The target is DNA-deoxyinosine glycosylase from Pygmaiobacter massiliensis.

Target sequence: MAQAEQVAHPLAPVYDKNSKVLILGTMPSPASRKAGFYYMHPQNRFWKVICTILNEPLPDTIEEKRDLLLRRGIALWDTLASCEIEGAADAAIKCPVPNDFGPILETASLRAMFTTGKKAYQLYTKHCAETCGIPALLLPSSSPANCAVKFDALCDAYGAILPYLDAPKEREE

Starting minibinder sequence: NKRERERQMLIEEFAFLIKEFKNVLKVIHKFLTGVSVDEDDEYNQDHTAEEVLEIIRNFIKSVEYYLKQLIEFLAQ

A model of the two together, with the target as the first chain:
Amino acid sequence: MAQAEQVAHPLAPVYDKNSKVLILGTMPSPASRKAGFYYMHPQNRFWKVICTILNEPLPDTIEEKRDLLLRRGIALWDTLASCEIEGAADAAIKCPVPNDFGPILETASLRAMFTTGKKAYQLYTKHCAETCGIPALLLPSSSPANCAVKFDALCDAYGAILPYLDAPKEREE
Amino acid sequence: NKRERERQMLIEEFAFLIKEFKNVLKVIHKFLTGVSVDEDDEYNQDHTAEEVLEIIRNFIKSVEYYLKQLIEFLAQ
Repeated sequence: MAQAEQVAHPLAPVYDKNSKVLILGTMPSPASRKAGFYYMHPQNRFWKVICTILNEPLPDTIEEKRDLLLRRGIALWDTLASCEIEGAADAAIKCPVPNDFGPILETASLRAMFTTGKKAYQLYTKHCAETCGIPALLLPSSSPANCAVKFDALCDAYGAILPYLDAPKEREE
Repeated sequence: NKRERERQMLIEEFAFLIKEFKNVLKVIHKFLTGVSVDEDDEYNQDHTAEEVLEIIRNFIKSVEYYLKQLIEFLAQ
């Protein structure tokens, strides 16, 4: 019989002083937790979408992914530091404990905050938005569970982050 | 312990796979009937036969990913 299990967020946020946009999910997937980085399920479209809208080559390694984010002014984290998840049936997030965004907000001058998926949006709005003083803008989930949303529709939606980013620096040859 | 953490992760992975499959089925249903199962805007898009095939192929890859994780767990 399935029982509620405590899940703690195991990944460090990705950010630095140059971060302009923070993108939040709810909690990293099992694949991402195993891999030790964000959006690592093989069928997750996040990296393809981000690289497409930024006109950047798709990175192969975690270090290249981290470098891309920081260079382009994108921070990553999730809404929850921990929660309880009931078994398989009608899985619901229980006892949500939000992350403390203070360190990110003190370090980076964020221009916008986005959530991936409606659940992250609802949790951020309920538990975090007042404390952070920044409302989130909703992006569709890049998860393979959101397969009905076409790739170009995802790119159009994620393009909402672009006005908040600086122009890319000219690359050295 | 390590094995119990692995078991919990598998439970989450298969719950996720079930959710993914449910959404794949909604896309197939809409394609075959022209009628959405619910009012979620994410499932109101019309797909071509080629797009439905790609969604199915990607789902098969997800199944392979999770079954490999289960096989490794059972082989311990």

All structures here are computed models of the binder with its target, so every outcome is a prediction rather than a measurement.

## Candidate 1

What does Glu13→Lys, in the binder's first helix, do to the starting design?

Predicted binding is far weaker, so the starting design remains the baseline. Glu13 rests against target Pro30 and forms a salt bridge with target Lys34. With lysine, the binder has no reliable placement, plausibly because two positive charges now face each other.

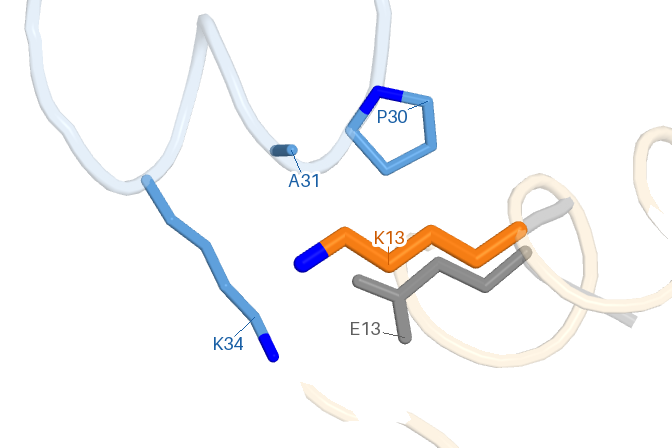
Glu13→Lys overlaid on the earlier pose, with the old side chain gray, the new one orange, and target Pro30, Ala31 and Lys34 blue. Each close-up shows one of several predicted models, with close polar atoms joined by dashes; the description keeps to bonds found in a majority of the models.

## Candidate 2

How does Glu13→Arg fare at the same position?

It is predicted to impair binding severely. The contacts with target Pro30 and Lys34 give way to an uncertain binding geometry. Arginine spreads its charge more widely than lysine, but probably meets the same repulsion from Lys34.

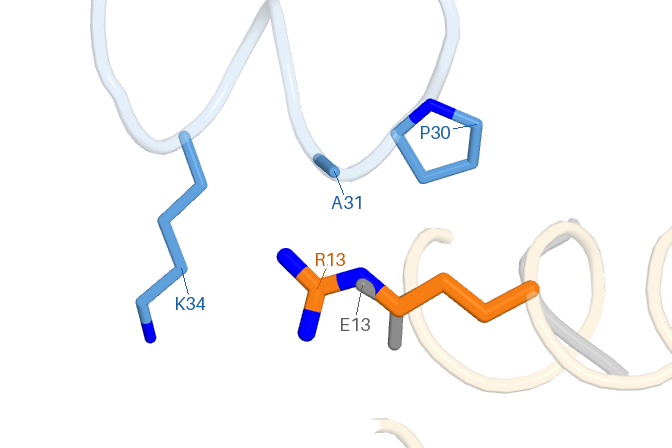
Glu13→Arg beside target Pro30, Ala31 and Lys34.

## Candidate 3

What follows from Tyr43→Ile in the binder's loop?

Predicted binding is about the same, and the baseline stays. Either side chain touches target Ala148, suggesting that this contact needs no aromatic ring. Elsewhere, binder Phe16 trades its contacts with target Pro144 and Ala145 for one with Pro30.

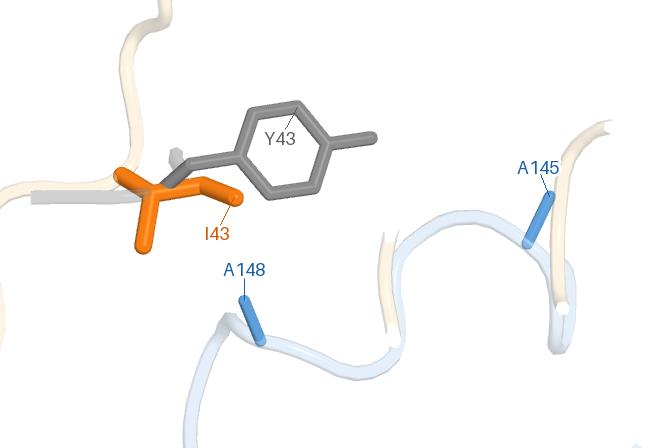
Tyr43→Ile with target Ala145 and Ala148.

## Candidate 4

How does the design respond to Glu12→Ala in the first helix?

Predicted binding becomes much weaker. Binder Glu12 lies against target Pro30 and makes a salt bridge with target Arg33. Alanine has neither the charge nor the reach for that pairing, which may be why no dependable complex emerges.

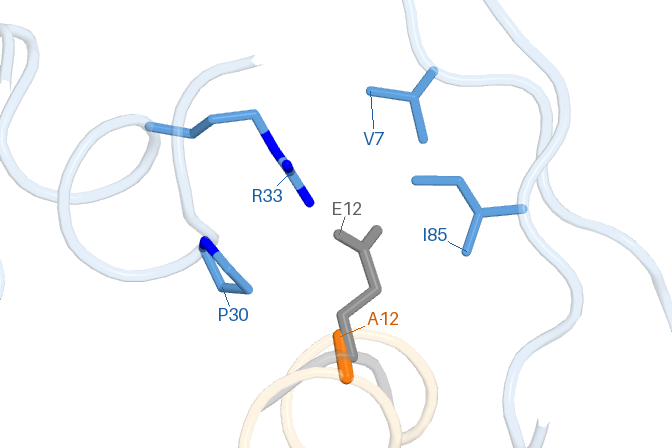
Glu12→Ala among target Val7, Pro30, Arg33 and Ile85.

## Candidate 5

What is the effect of Asn58→Asp + Tyr65→His, both in the binder's second helix?

The pair is predicted to impair binding. In the baseline, Asn58 only grazes target Gln43, while Tyr65 sits against target Ala31 and Pro42. The edited binder cannot be placed with confidence. A smaller, more polar ring or an added negative charge could be responsible, but neither edit is tested alone.

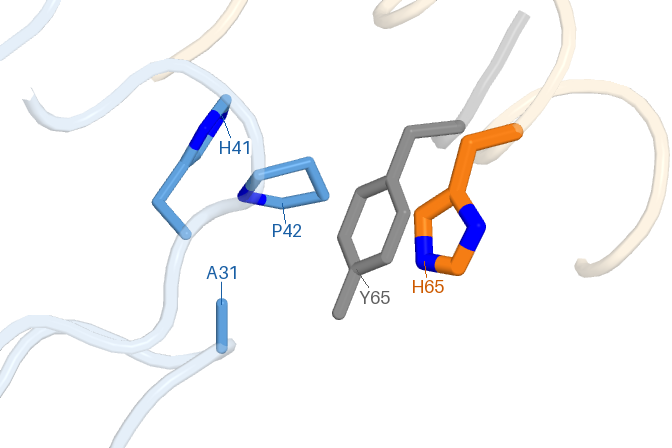
Tyr65→His near target Ala31, His41 and Pro42.

## Candidate 6

Where does Glu51→Pro, in the second helix, leave the design?

Its predicted binding is far weaker. Binder Glu51 lies alongside target Lys150 and pairs with its charge, whereas the proline variant finds no convincing position on the target. Proline removes the acid and lacks the backbone amide hydrogen used in helical bonding, so both the salt bridge and the local shape may suffer.

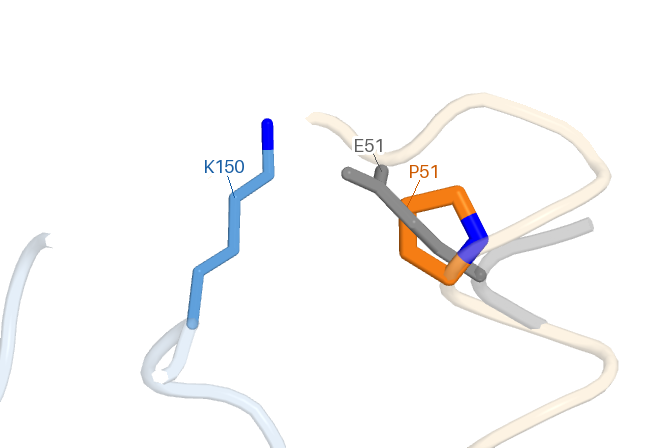
Glu51→Pro next to target Lys150.

## Candidate 7

Does Glu12→Asp in the first helix change the outcome?

Yes, it is predicted to impair binding greatly. Glutamate reaches target Pro30 and Arg33, but with aspartate the model is too uncertain to assign contacts. The charge is preserved and the side chain is just one carbon shorter, so this result and the alanine result together suggest that reach matters here.

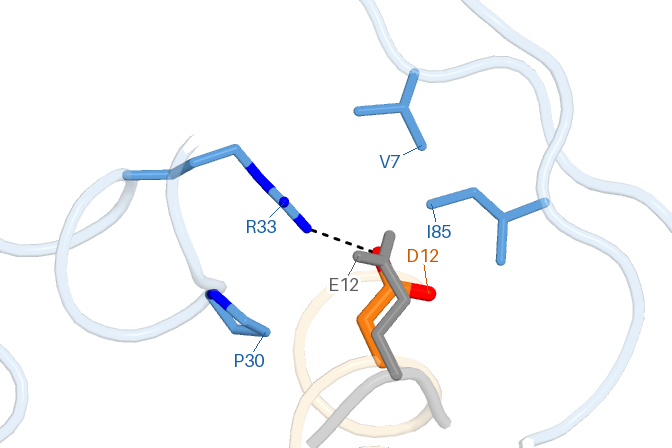
Glu12→Asp with target Val7, Pro30, Arg33 and Ile85.

## Candidate 8

What happens with Glu13→Ile in the first helix?

Predicted binding is weaker, and the baseline holds. Isoleucine could in principle cover target Pro30, but cannot complement target Lys34 as glutamate does, and the binder's placement becomes doubtful. The setback is smaller than with lysine or arginine, consistent with a neutral side chain costing less here than a positive one.

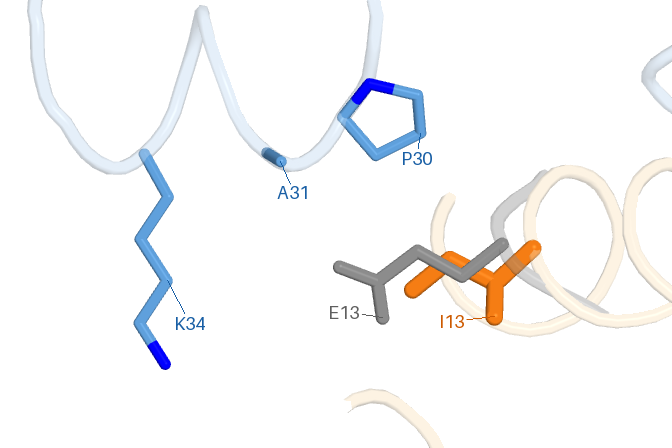
Glu13→Ile near target Pro30, Ala31 and Lys34.

## Candidate 9

How does His47→Tyr, in the binder's loop, compare with the baseline?

It is predicted to improve binding greatly and becomes the new baseline. Like histidine, tyrosine hydrogen-bonds to the backbone of target Ala148 and leans on target Lys150, though it loses histidine's close packing with Ala148. Binder Phe16 also loosens from target Pro144 and Ala145. The larger ring may suit the hydrocarbon stem of Lys150, but the contacts do not explain so large a gain.

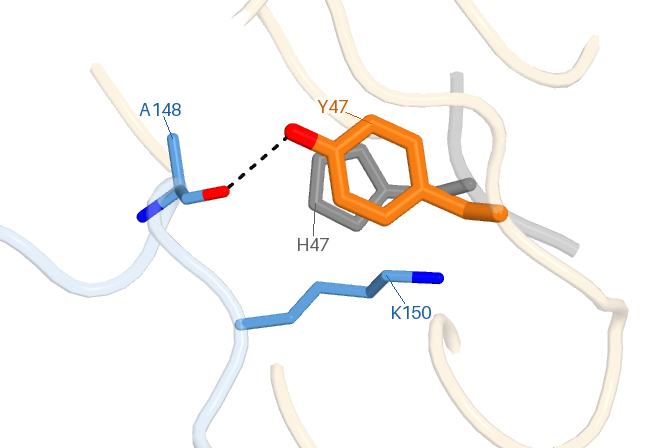
His47→Tyr beside target Ala148 and Lys150.

## Candidate 10

With Tyr47 in place, what does Glu51→Asp do in the second helix?

Predicted binding is stronger, and this edit is carried forward too. Aspartate retains both the close contact and the salt bridge with target Lys150. A shorter acid might hold that pairing with less flexibility to lose, although the contacts themselves do not distinguish the two.

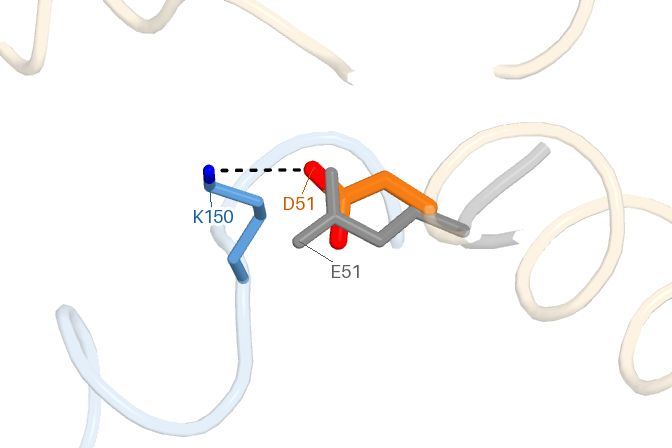
Glu51→Asp alongside target Lys150.

## Candidate 11

What comes of Glu13→Lys + Tyr43→His, in the first helix and the loop?

Together they are predicted to impair binding severely. In the baseline, binder Glu13 meets target Pro30 and Lys34, and Tyr43 now rests on target Pro140 and Val149. The variant yields no trustworthy arrangement. Lys13 was damaging alone in the starting design and is a likely cause, while the histidine's share is unknown.

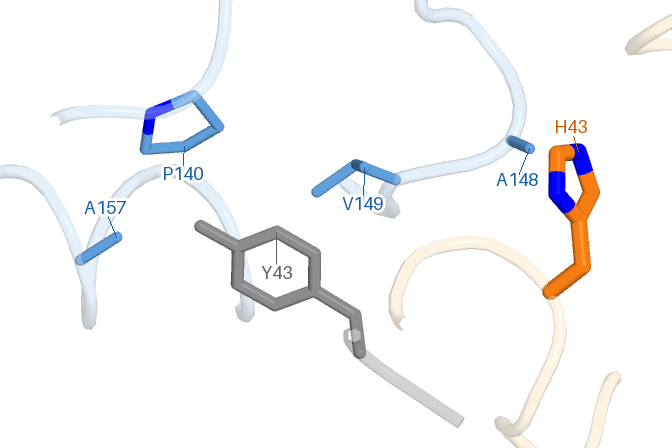
Tyr43→His overlaid on the earlier pose, with target Pro140, Ala148, Val149 and Ala157.

## Candidate 12

How does Gln45→Lys + Asn58→Lys, in the loop and second helix, turn out?

Predicted binding is much weaker. Binder Gln45 fits against target Val149 and Lys150 and hydrogen-bonds to the latter's backbone, whereas Lys45 bonds to the backbone of target Ala148. Binder position 58 goes from brushing target Gln43 to placing a positive charge near target Arg45.

The binder also loses the Val27 contact with target Ala148, the Tyr43 contact with target Val149, and the bond from its Asp46 backbone to target Lys150. Both a disturbed loop and charge repulsion may contribute.

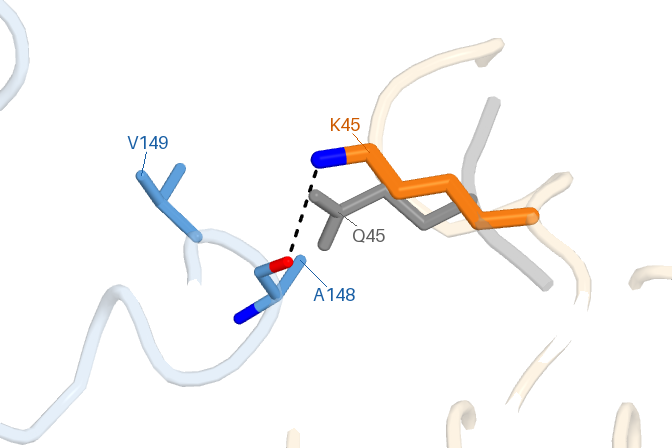
Gln45→Lys near target Ala148 and Val149, with the old binder overlaid on the new pose.

## Candidate 13

What is the result of Glu20→Lys in the first helix?

The edit is predicted to impair binding sharply. Lysine keeps glutamate's contacts with target Pro144 and Ala145 and gains a hydrogen bond to target Gln43, as do binder Ser62 and the backbone of binder Asn58. However, binder Met9, Lys61 and Tyr65 lose their packing with target Lys34, Gln43 and His41, respectively. The new bonds seem to come at the expense of the wider fit.

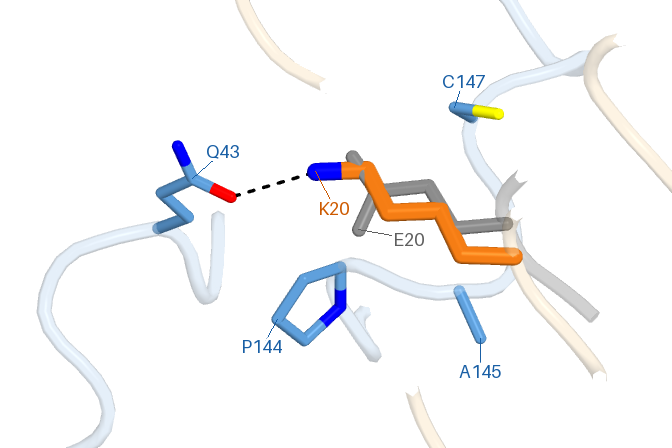
Glu20→Lys among target Gln43, Pro144, Ala145 and Cys147.

## Candidate 14

How does the baseline respond to Glu13→Asp + Phe16→Glu, both in the first helix?

Predicted binding is stronger, and both edits join the baseline. Asp13 stays against target Pro30 but gives up the salt bridge to target Lys34. Phe16 only skims target Pro30, Asp90 and Ala145, whereas Glu16 hydrogen-bonds to target Ser143, despite sitting near the like charge of Asp90. Binder Lys19 loses its packing with target Ala145. The new bond may outweigh these costs, but neither edit can be credited separately.

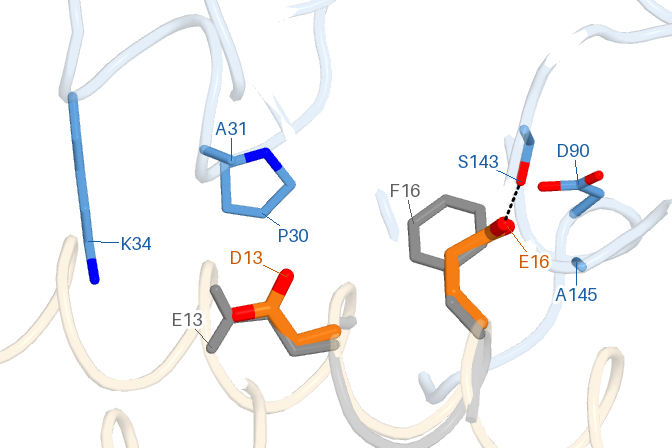
Glu13→Asp + Phe16→Glu with target Pro30, Ala31, Lys34, Asp90, Ser143 and Ala145.

## Candidate 15

What does Glu20→Pro do within the first helix?

It makes predicted binding far weaker. Proline still touches target Pro144 and Ala145, and binder Glu72 gains a salt bridge with target Lys34. Yet binder Glu16 loses its bond to target Ser143, and binder Glu12 and Tyr47 lose the packing they have in this baseline with target Ile85 and Ala148, respectively. Proline probably distorts the helix, with effects well beyond its own site.

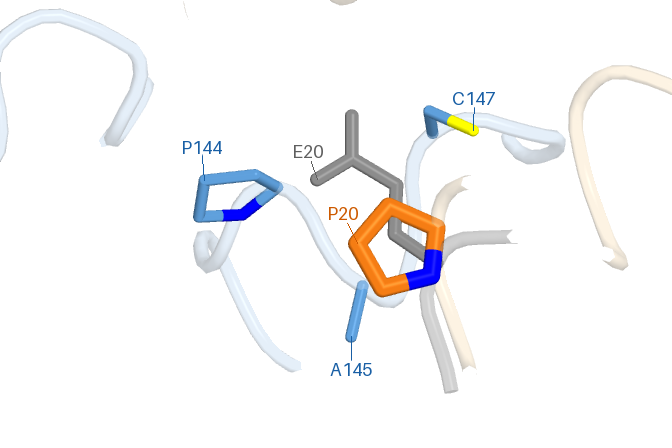
Glu20→Pro beside target Pro144, Ala145 and Cys147.

## Candidate 16

How does Lys19→Ala fare in the first helix?

Predicted binding is essentially unchanged, so the baseline keeps lysine. Binder Lys19 now forms a salt bridge with target Asp90, while alanine makes only a glancing contact with target Ala145. The bridge apparently adds little, as can happen when water competes for surface charges.

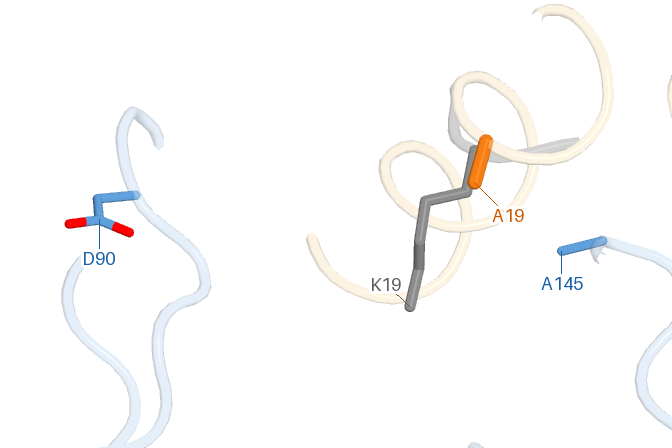
Lys19→Ala near target Asp90 and Ala145.

## Candidate 17

What follows from Lys61→Ala in the second helix?

Predicted binding stays about level, and the edit is not kept. Both side chains make contact with target Gln43, which suggests that lysine's length and charged tip contribute little here.

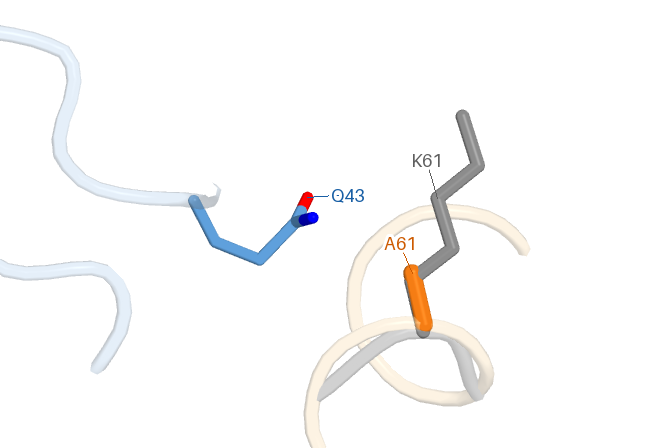
Lys61→Ala next to target Gln43.

## Candidate 18

What is the effect of Ile55→Leu in the second helix?

There is no clear change in predicted binding, and the baseline stands. Leucine nestles against target Cys147 as isoleucine does. The two are hydrophobic and equal in size, and the site appears to accept either branching pattern.

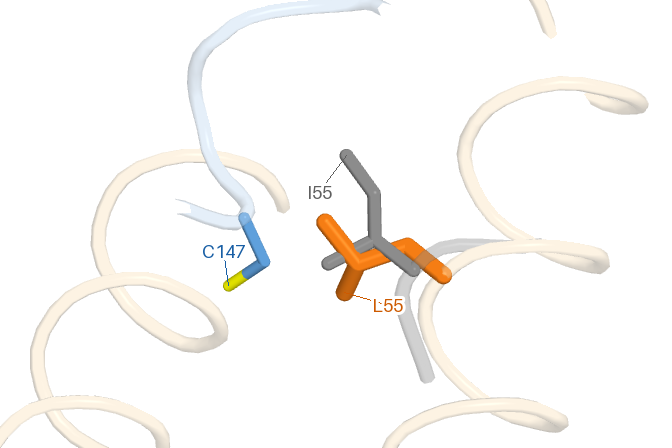
Ile55→Leu beside target Cys147.

## What this target wants

The best design carries Glu13→Asp + Phe16→Glu + His47→Tyr + Glu51→Asp, and its predicted binding is far stronger than the starting design's, with a confidently modeled interface.

Final sequence: NKRERERQMLIEDFAELIKEFKNVLKVIHKFLTGVSVDEDDEYNQDYTAEDVLEIIRNFIKSVEYYLKQLIEFLAQ

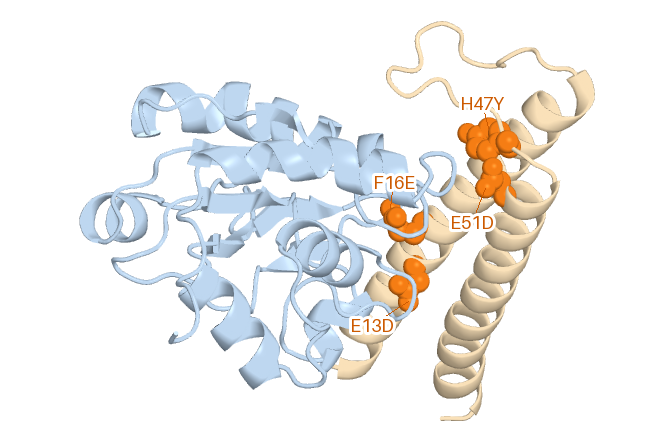
The whole final complex, with the target pale blue, the binder pale orange and the side chains that differ from the start as orange spheres.

The predictions favor binder acids facing two positively charged parts of the target. Near target Pro30, Arg33 and Lys34, binder position 12 appears to need glutamate's full length. Position 13 does best with an acid, though its salt bridge is dispensable when Asp13 comes with Glu16, which bonds to target Ser143. At target Lys150, the shorter Asp51 is preferred.

Along target Ala148 to Lys150, the models favor a binder loop that combines close packing with hydrogen bonds to the target backbone. Binder Tyr47 gives the largest predicted gain, and its neighbors Gln45 and Asp46 also engage this stretch. In the second helix, binder Tyr65 and Tyr66 meet target His41, though their individual worth is untested. There is latitude for isoleucine at binder position 43, at least in the starting design, for leucine at 55, and for alanine at 19 or 61.

The predictions argue against positive charge at binder positions 13 and 20, isoleucine at 13, shorter side chains at 12, and proline at helical positions 20 and 51. They also disfavor Gln45→Lys + Asn58→Lys and Asn58→Asp + Tyr65→His, each judged only as a pair.